# Substitutions in a minibinder against a GIY-YIG domain-containing protein

Target sequence: MHYVYLIKSIHFPEIFYVGYTTNLEQRLKTHNKGGSTFTQEFRPWEPVVILCFADEKKAKEFEGYLKTQSGRAFAKKRFW

Starting binder sequence: PLQKEEEEIKEKYGLPTPFSDNVVIIIGGKIFMALITFDGELLSEYIPPNATEEEIKRFEELVDIFRKFFKDFFGNQ

Folding the sequences together gives this model.
């Protein structure tokens, strides 16, 4: 399964991150342990929306959109 | 806690079948799910038994948003 996930910073609720993974549990643990500079600064994170795709291509298309300025504005307006 | 929630999603909502795409929405620490086709058709919903009326209303709003988005983004490509 191919997961596109939106996570929200618990301490900074206006800060969110969009990611893609085939192993959701491991990826979320990595973010909360400080797996990257951005996600380390705003940890801990909680999931808000998880999209489960069978098709990798569709998952990557959707992740790509959510990472654009238009996609982030859409997510912020609709999901927050 | 996330491992437990993920396993519940995988088992309860038929993750062994690759037919369909699931939208998991977390409101108030509770797991809601919707099964939405790429045409924007809603096939099923899961609403947890302890969901409040306000949480259910928000879930249904988000489902409608995803239905329209899937239809527009995937259905006409």
């Amino acid at each position: 399964m191919h997961y596109v996930y939106l996570i929200k910073s618990i301490h900074f609720p206006e800060i969110f991150y969009v990611g893609y993974t085939t192993n959701l549990e491991q990826r979320l643990k990595t973010h909360n342990k400080g797996g990257s500079t951005f996600t380390q600064e705003f940890r801990p994170w909680e999931p808000v929306v998880i999209l489960c795709f069978a098709d990798e291509k569709k998952a990557k298309e959707f992740e790509g959109y959510l990472k654009t300025q238009s996609g982030r504005a859409f997510a912020k307006k609709r999901f927050w | 806690p996330l491992q437990k929630e993920e396993e519940e999603i995988k088992e309860k909502y038929g993750l062994p079948t690759p037919f369909s795409d699931n939208v998991v929405i977390i409101i108030g620490g509770k797991i809601f799910m919707a099964l939405i086709t790429f045409d924007g058709e809603l096939l099923s919903e899961y609403i947890p038994p302890n969901a409040t009326e306000e949480e259910i209303k928000r879930f249904e709003e988000l489902v409608d948003i995803f239905r329209k988005f899937f239809k527009d983004f995937f259905g006409n490509q």

The target is a GIY-YIG domain-containing protein, or one domain of it. Strand 1 of the 77-residue binder pairs with a target strand through backbone hydrogen bonds to V48, I50 and C52. Binder helix 2 covers a largely aromatic surface that includes target F53, F62, Y65, F74 and F79, while helix 1 begins beside target P47.

Nothing here is measured: all structures and effects on binding are computed predictions. Each mutant is built on the current lead, initially the starting binder, and its substitutions are kept only if it ranks higher.

## V24I

V24I makes no appreciable difference to predicted binding. Either residue at this strand 1 position pairs with the backbone of target I50 and rests against it, so the extra methyl group appears to add little.

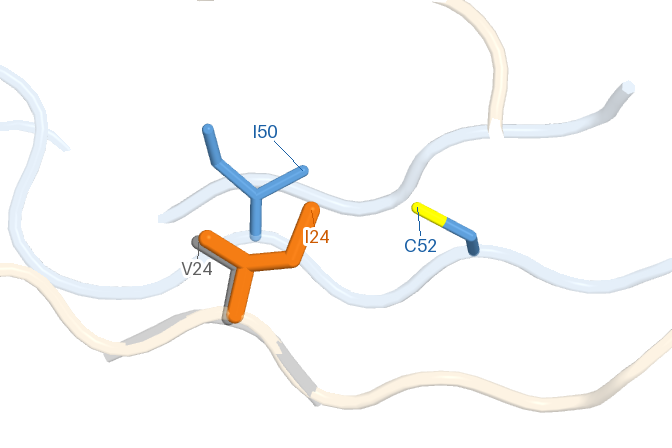
Binder V24I beside target I50 and C52, with the old side chain in gray, the new one in orange and target residues in blue. Only one of the repeated predictions is pictured each time, with dashes for its possible hydrogen bonds; the text follows the consensus of the predictions, so the two can differ.

## D21A

By the model's reckoning, the D21A mutant is a far stronger binder than the current lead, which it replaces. Alanine gives up a hydrogen bond from strand 1 to the backbone of target A54 but stays against target F53, and binder P16 now settles onto target M1, C52 and F53. A carboxylate is costly to strip of water, and removing it plausibly lets the neighbouring loop close over this nonpolar patch.

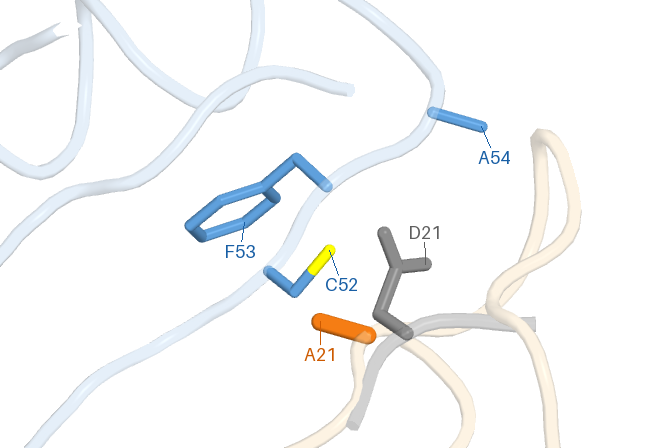
Binder D21A beside target C52, F53 and A54.

## Q3Y and F66V

Together, Q3Y and F66V are expected to leave affinity intact. In helix 1, tyrosine trades a hydrogen bond to the backbone of target E25 for added packing against target L24, and binder E7 gains a hydrogen bond to target Y3. In helix 2, the smaller valine keeps target F79 but no longer reaches V49 or L51. Gains and losses may cancel.

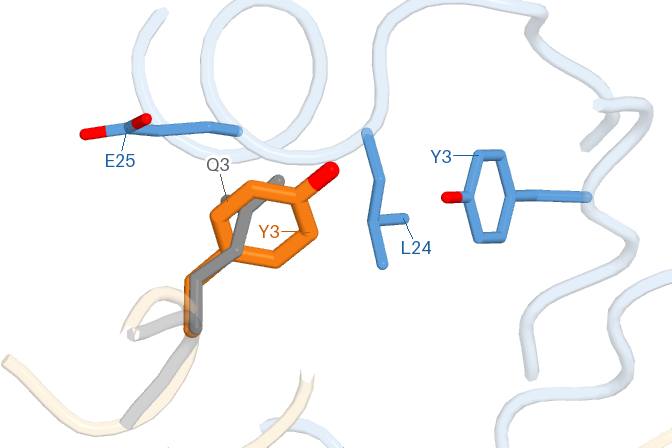
Binder Q3Y beside target Y3, L24 and E25.

## T17S

The T17S mutant should bind about as well as the current lead. This loop residue only grazes target A54, with or without its methyl group.

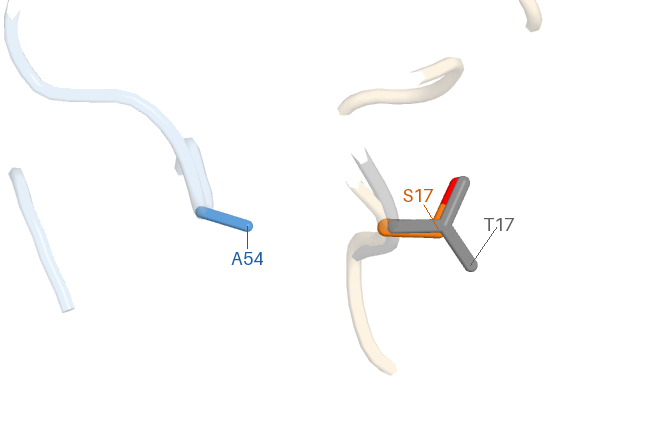
Binder T17S beside target A54.

## P18Y and V23Y

With P18Y and V23Y, predicted affinity falls sharply. The mutant cannot be placed reliably on the target, so its contacts are unknown. In the lead, loop residue P18 skims target A54 and K58, while V23 lies against target L51 within the strand pairing. Tyrosine may be too bulky there, though losing the proline could also disturb the loop.

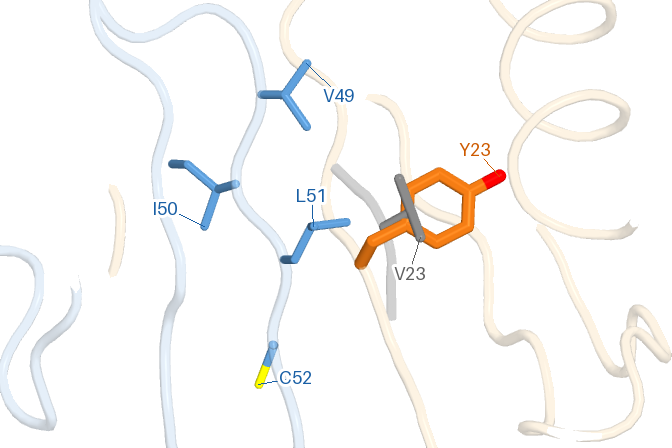
Binder V23Y with target V49, I50, L51 and C52.

## P16Y and F69V

P16Y with F69V leaves modelled binding essentially unchanged. Loop position 16 lets go of target M1, C52 and F53, and valine in helix 2 keeps target F62 and F74 but loses Y65. Binder Q3, V23 and I26 also lose packing. The contacts do not explain why this is tolerated.

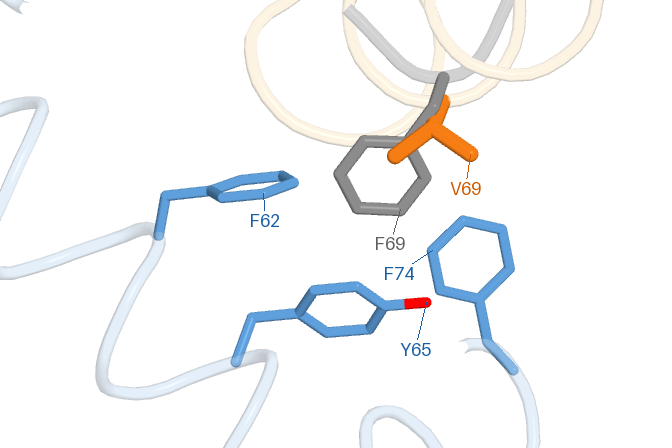
Binder F69V beside target F62, Y65 and F74.

## I25A and F38S

The model rates the I25A/F38S mutant a far weaker binder than the current lead, and finds no dependable bound arrangement. In the lead, loop residue F38 lies against target F53 and K58, packing that a small, polar serine is unlikely to replace. Strand residue I25 hardly meets target V48 but may support the binder's own fold, so either substitution could be responsible.

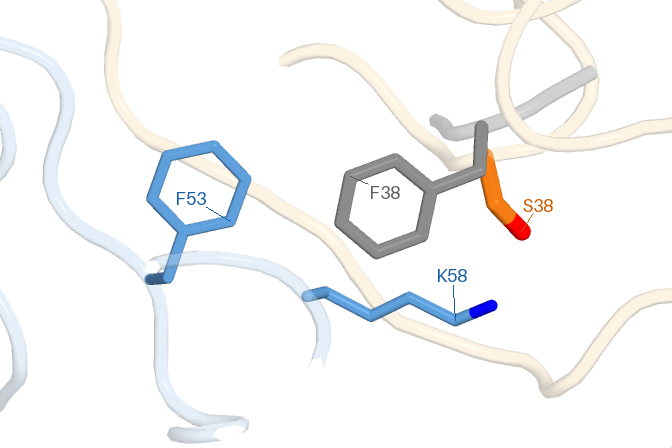
Binder F38S with target F53 and K58.

## N22E and L62A

N22E and L62A in the binder are expected to preserve affinity. Strand position 22 bonds to target C52 through its backbone, which glutamate does equally well. In helix 2, alanine nearly loses touch with target F79, and binder R58 releases the backbone of target R78, suggesting that these contacts contribute little.

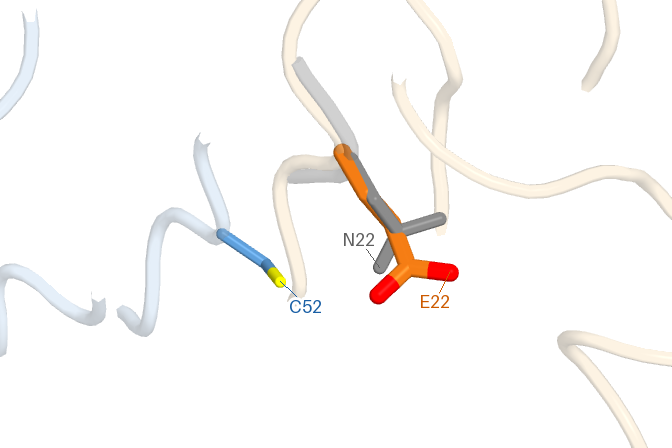
Binder N22E beside target C52.

## K10M and F69E

The K10M/F69E mutant is predicted to bind more tightly and becomes the current lead. In helix 1, methionine packs against target C52, which lysine only brushes. In helix 2, glutamate gives up target F62, stays against target Y65 and F74, and accepts a hydrogen bond from Y65. Binder Q3 and E7 gain hydrogen bonds to the target L24 backbone and target Y3, respectively, while binder F70 leaves target L51. Both the nonpolar packing and the new polar contacts could help.

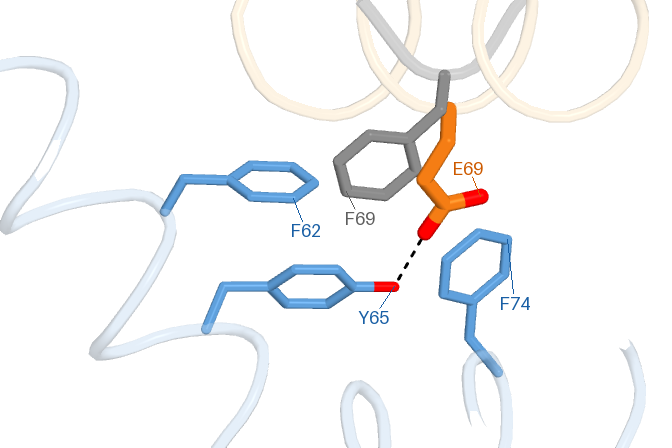
Binder F69E beside target F62, Y65 and F74.

## E7H

With E7H, affinity is expected to stay put. Histidine in helix 1 finds no lasting partner, so the hydrogen bond to target Y3 disappears, as does that from binder Q3 to target L24. Both seem dispensable, perhaps because water can replace them.

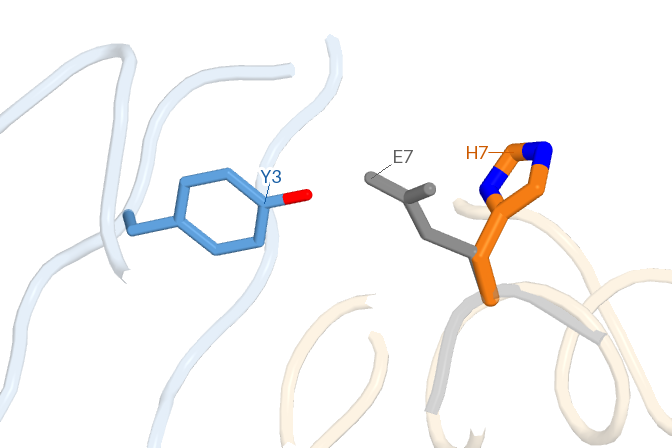
Binder E7H near target Y3.

## P16V and E69I

P16V with E69I makes predicted binding weaker. Valine in the loop keeps target M1 and C52 but exchanges F53 for A54, while isoleucine in helix 2 leaves target Y65 for F62. Binder F70 regains target L51, but binder Q3 loses its hydrogen bonds to the target backbone, and binder E7 approaches the like-charged target E25. The cost may be spread over several of these shifts.

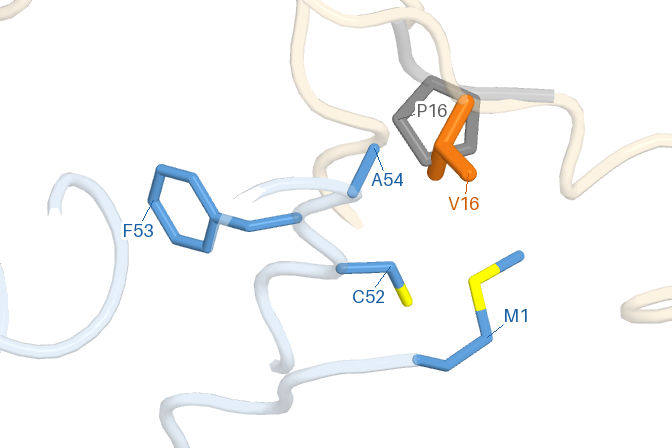
Binder P16V beside target M1, C52, F53 and A54.

## L2Y and F38E

In the model, the L2Y/F38E mutant is a weaker binder than the current lead. Tyrosine in helix 1 keeps target P47 but loses I50. Glutamate forms a salt bridge with target K58, yet both it and binder P16 lose target F53. The charge pair may be poor compensation for aromatic packing, although L2Y could share the blame.

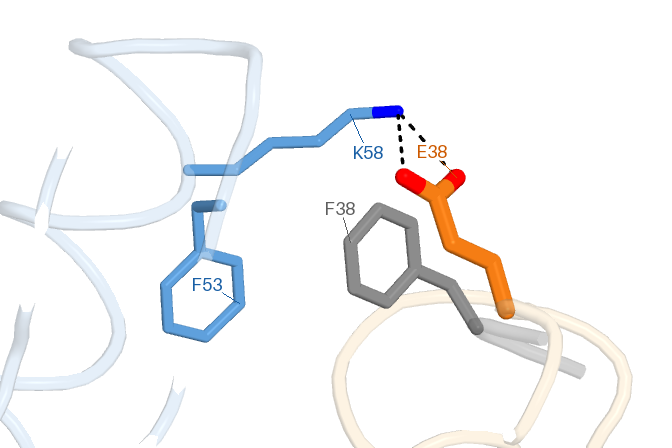
Binder F38E beside target F53 and K58.

## Q3M and F66R

Q3M and F66R are expected to lower affinity greatly, and no reliable complex emerges. In the lead, binder F66 sits among target V49, L51, F74 and F79. Given that valine is tolerated alongside Q3Y, burying a charge there is a likelier problem than losing the ring. Methionine also cannot reproduce the side-chain hydrogen bonds from binder Q3 to target L24 and E25.

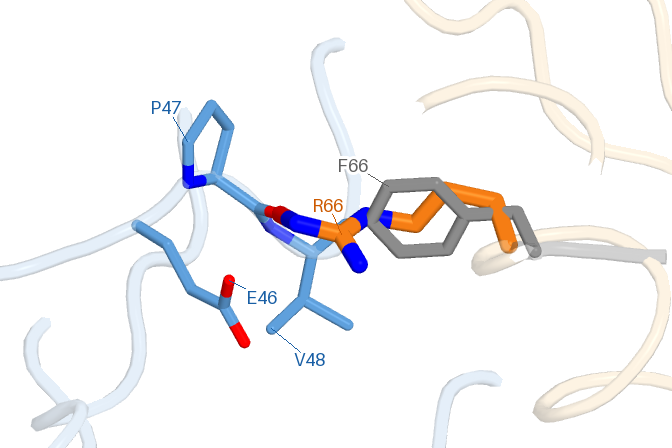
Binder F66R with target E46, P47 and V48, the old binder superimposed on the new pose.

## Q3E

The Q3E mutant should match the current lead in predicted affinity. Glutamate keeps a hydrogen bond to the backbone of target E25 despite their like charges, but loses target L24, and binder E7 releases target Y3. This end of helix 1 appears forgiving.

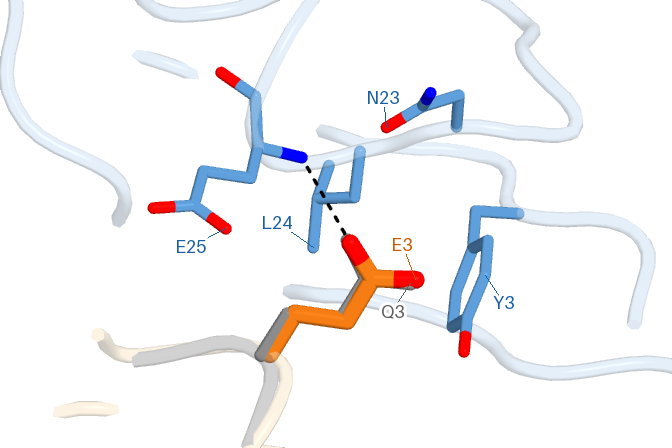
Binder Q3E beside target Y3, N23, L24 and E25.

## E69L

With E69L, computed affinity holds steady. Leucine forfeits the hydrogen bond to target Y65 but lies against target F62, Y65 and F74, and binder F70 regains target L51. Nonpolar packing apparently serves as well as the polar contact, hinting that K10M matters in the earlier K10M/F69E gain.

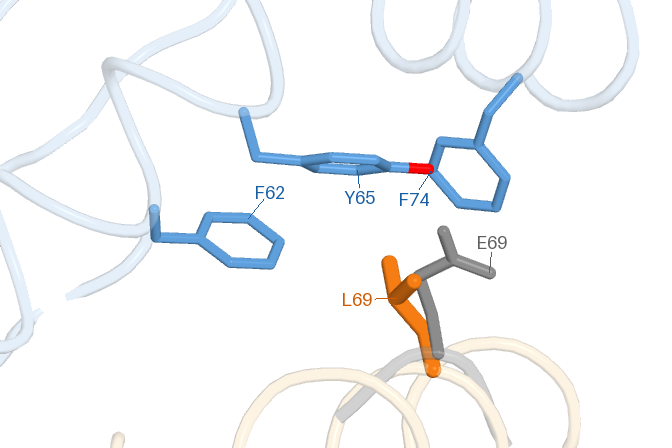
Binder E69L beside target F62, Y65 and F74.

## L2R and I26L

L2R with I26L makes little difference to predicted binding. Leucine in strand 1 preserves the backbone pairing with target V48 while its packing shifts to target P47. Arginine keeps target P47 but loses I50, and helix 1 sheds hydrogen bonds to target Y3 and L24. L2Y also loses I50, so this result points toward F38E as the costlier half of that earlier pair.

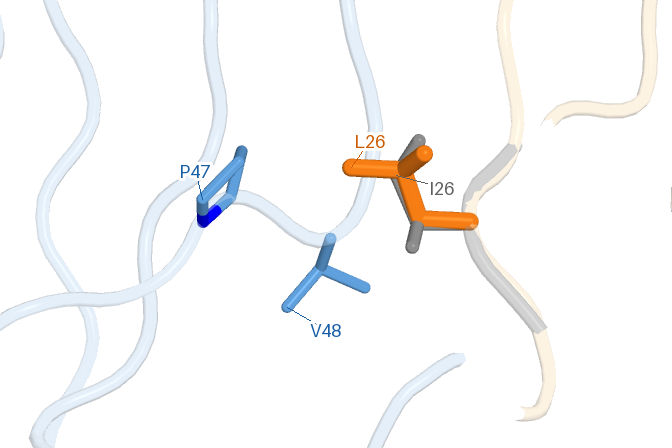
Binder I26L beside target P47 and V48.

## E6L and V24F

By the model's reckoning, the E6L/V24F mutant is a stronger binder, and it becomes the current lead. Leucine in helix 1 packs against target I50, which glutamate scarcely reaches, and phenylalanine retains both the strand pairing and the packing with that residue. The backbones of binder L2 and Q3 gain hydrogen bonds to target E25, while binder E7 loses target Y3 and binder F66 loses target L51. Fuller nonpolar burial of I50 is a plausible cause, though neither substitution is tested alone.

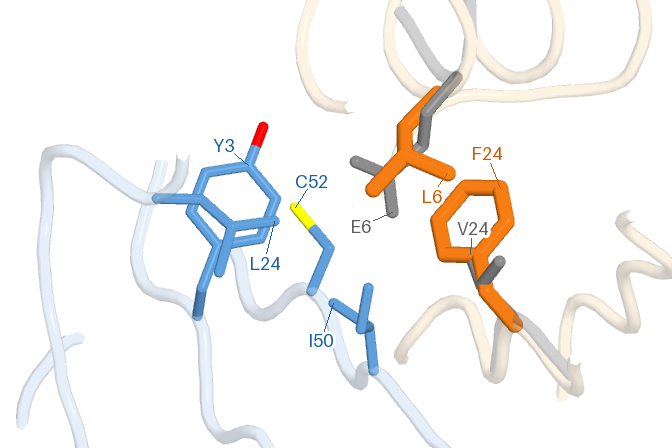
Binder V24F and E6L beside target Y3, L24, I50 and C52.

## P1N

P1N is expected to leave affinity much as it is. The N-terminal asparagine rests against target E25, which proline only skims, but the backbone of binder Q3 loses its hydrogen bond to that residue. The exchange appears even.

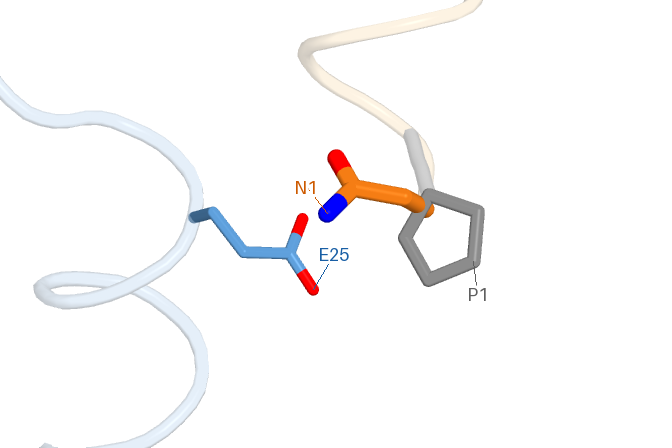
Binder P1N beside target E25.

## The best design and what the target favors

The best design carries D21A, K10M, F69E, E6L and V24F. It ranks far above the starting binder, and its interface is predicted with confidence.

Final sequence: PLQKELEEIMEKYGLPTPFSANVFIIIGGKIFMALITFDGELLSEYIPPNATEEEIKRFEELVDIFRKEFKDFFGNQ

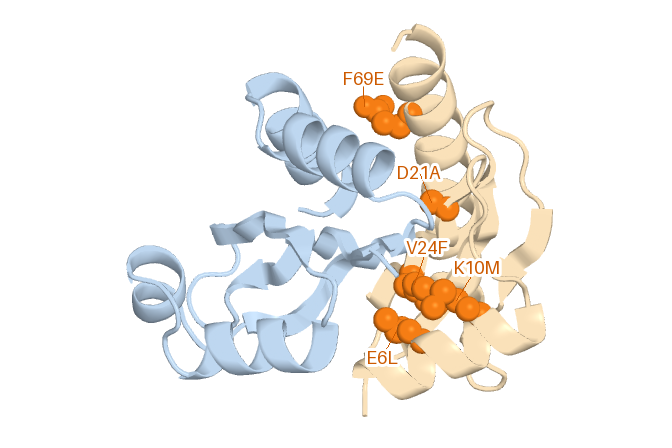
The whole final complex, with the target in pale blue, the binder in pale orange and side chains that differ from the start as orange spheres.

The predictions favor a paired strand surrounded by nonpolar packing. Binder positions 22, 24 and 26 supply backbone hydrogen bonds to target C52, I50 and V48 and accept some side-chain variation. Small, uncharged alanine at 21 gives the clearest single gain. Hydrophobic residues at binder 6, 10 and 24, covering target I50 and C52, also appear favored, although that evidence comes from paired substitutions.

On the target's aromatic surface, the favored binder keeps phenylalanine at 38 against target F53 and a nonpolar residue at 66. Binder I65, F70, F73 and F74 complete this packing but are not varied. Position 69 accepts either glutamate, which hydrogen-bonds to target Y65, or leucine, which packs against it. Binder positions 1, 3, 7 and 17 each tolerate a single substitution without gain.

Subject to the same caution about pairs, the predictions argue against a bulky residue at binder position 23, a polar or charged one at 38, and a buried charge at 66.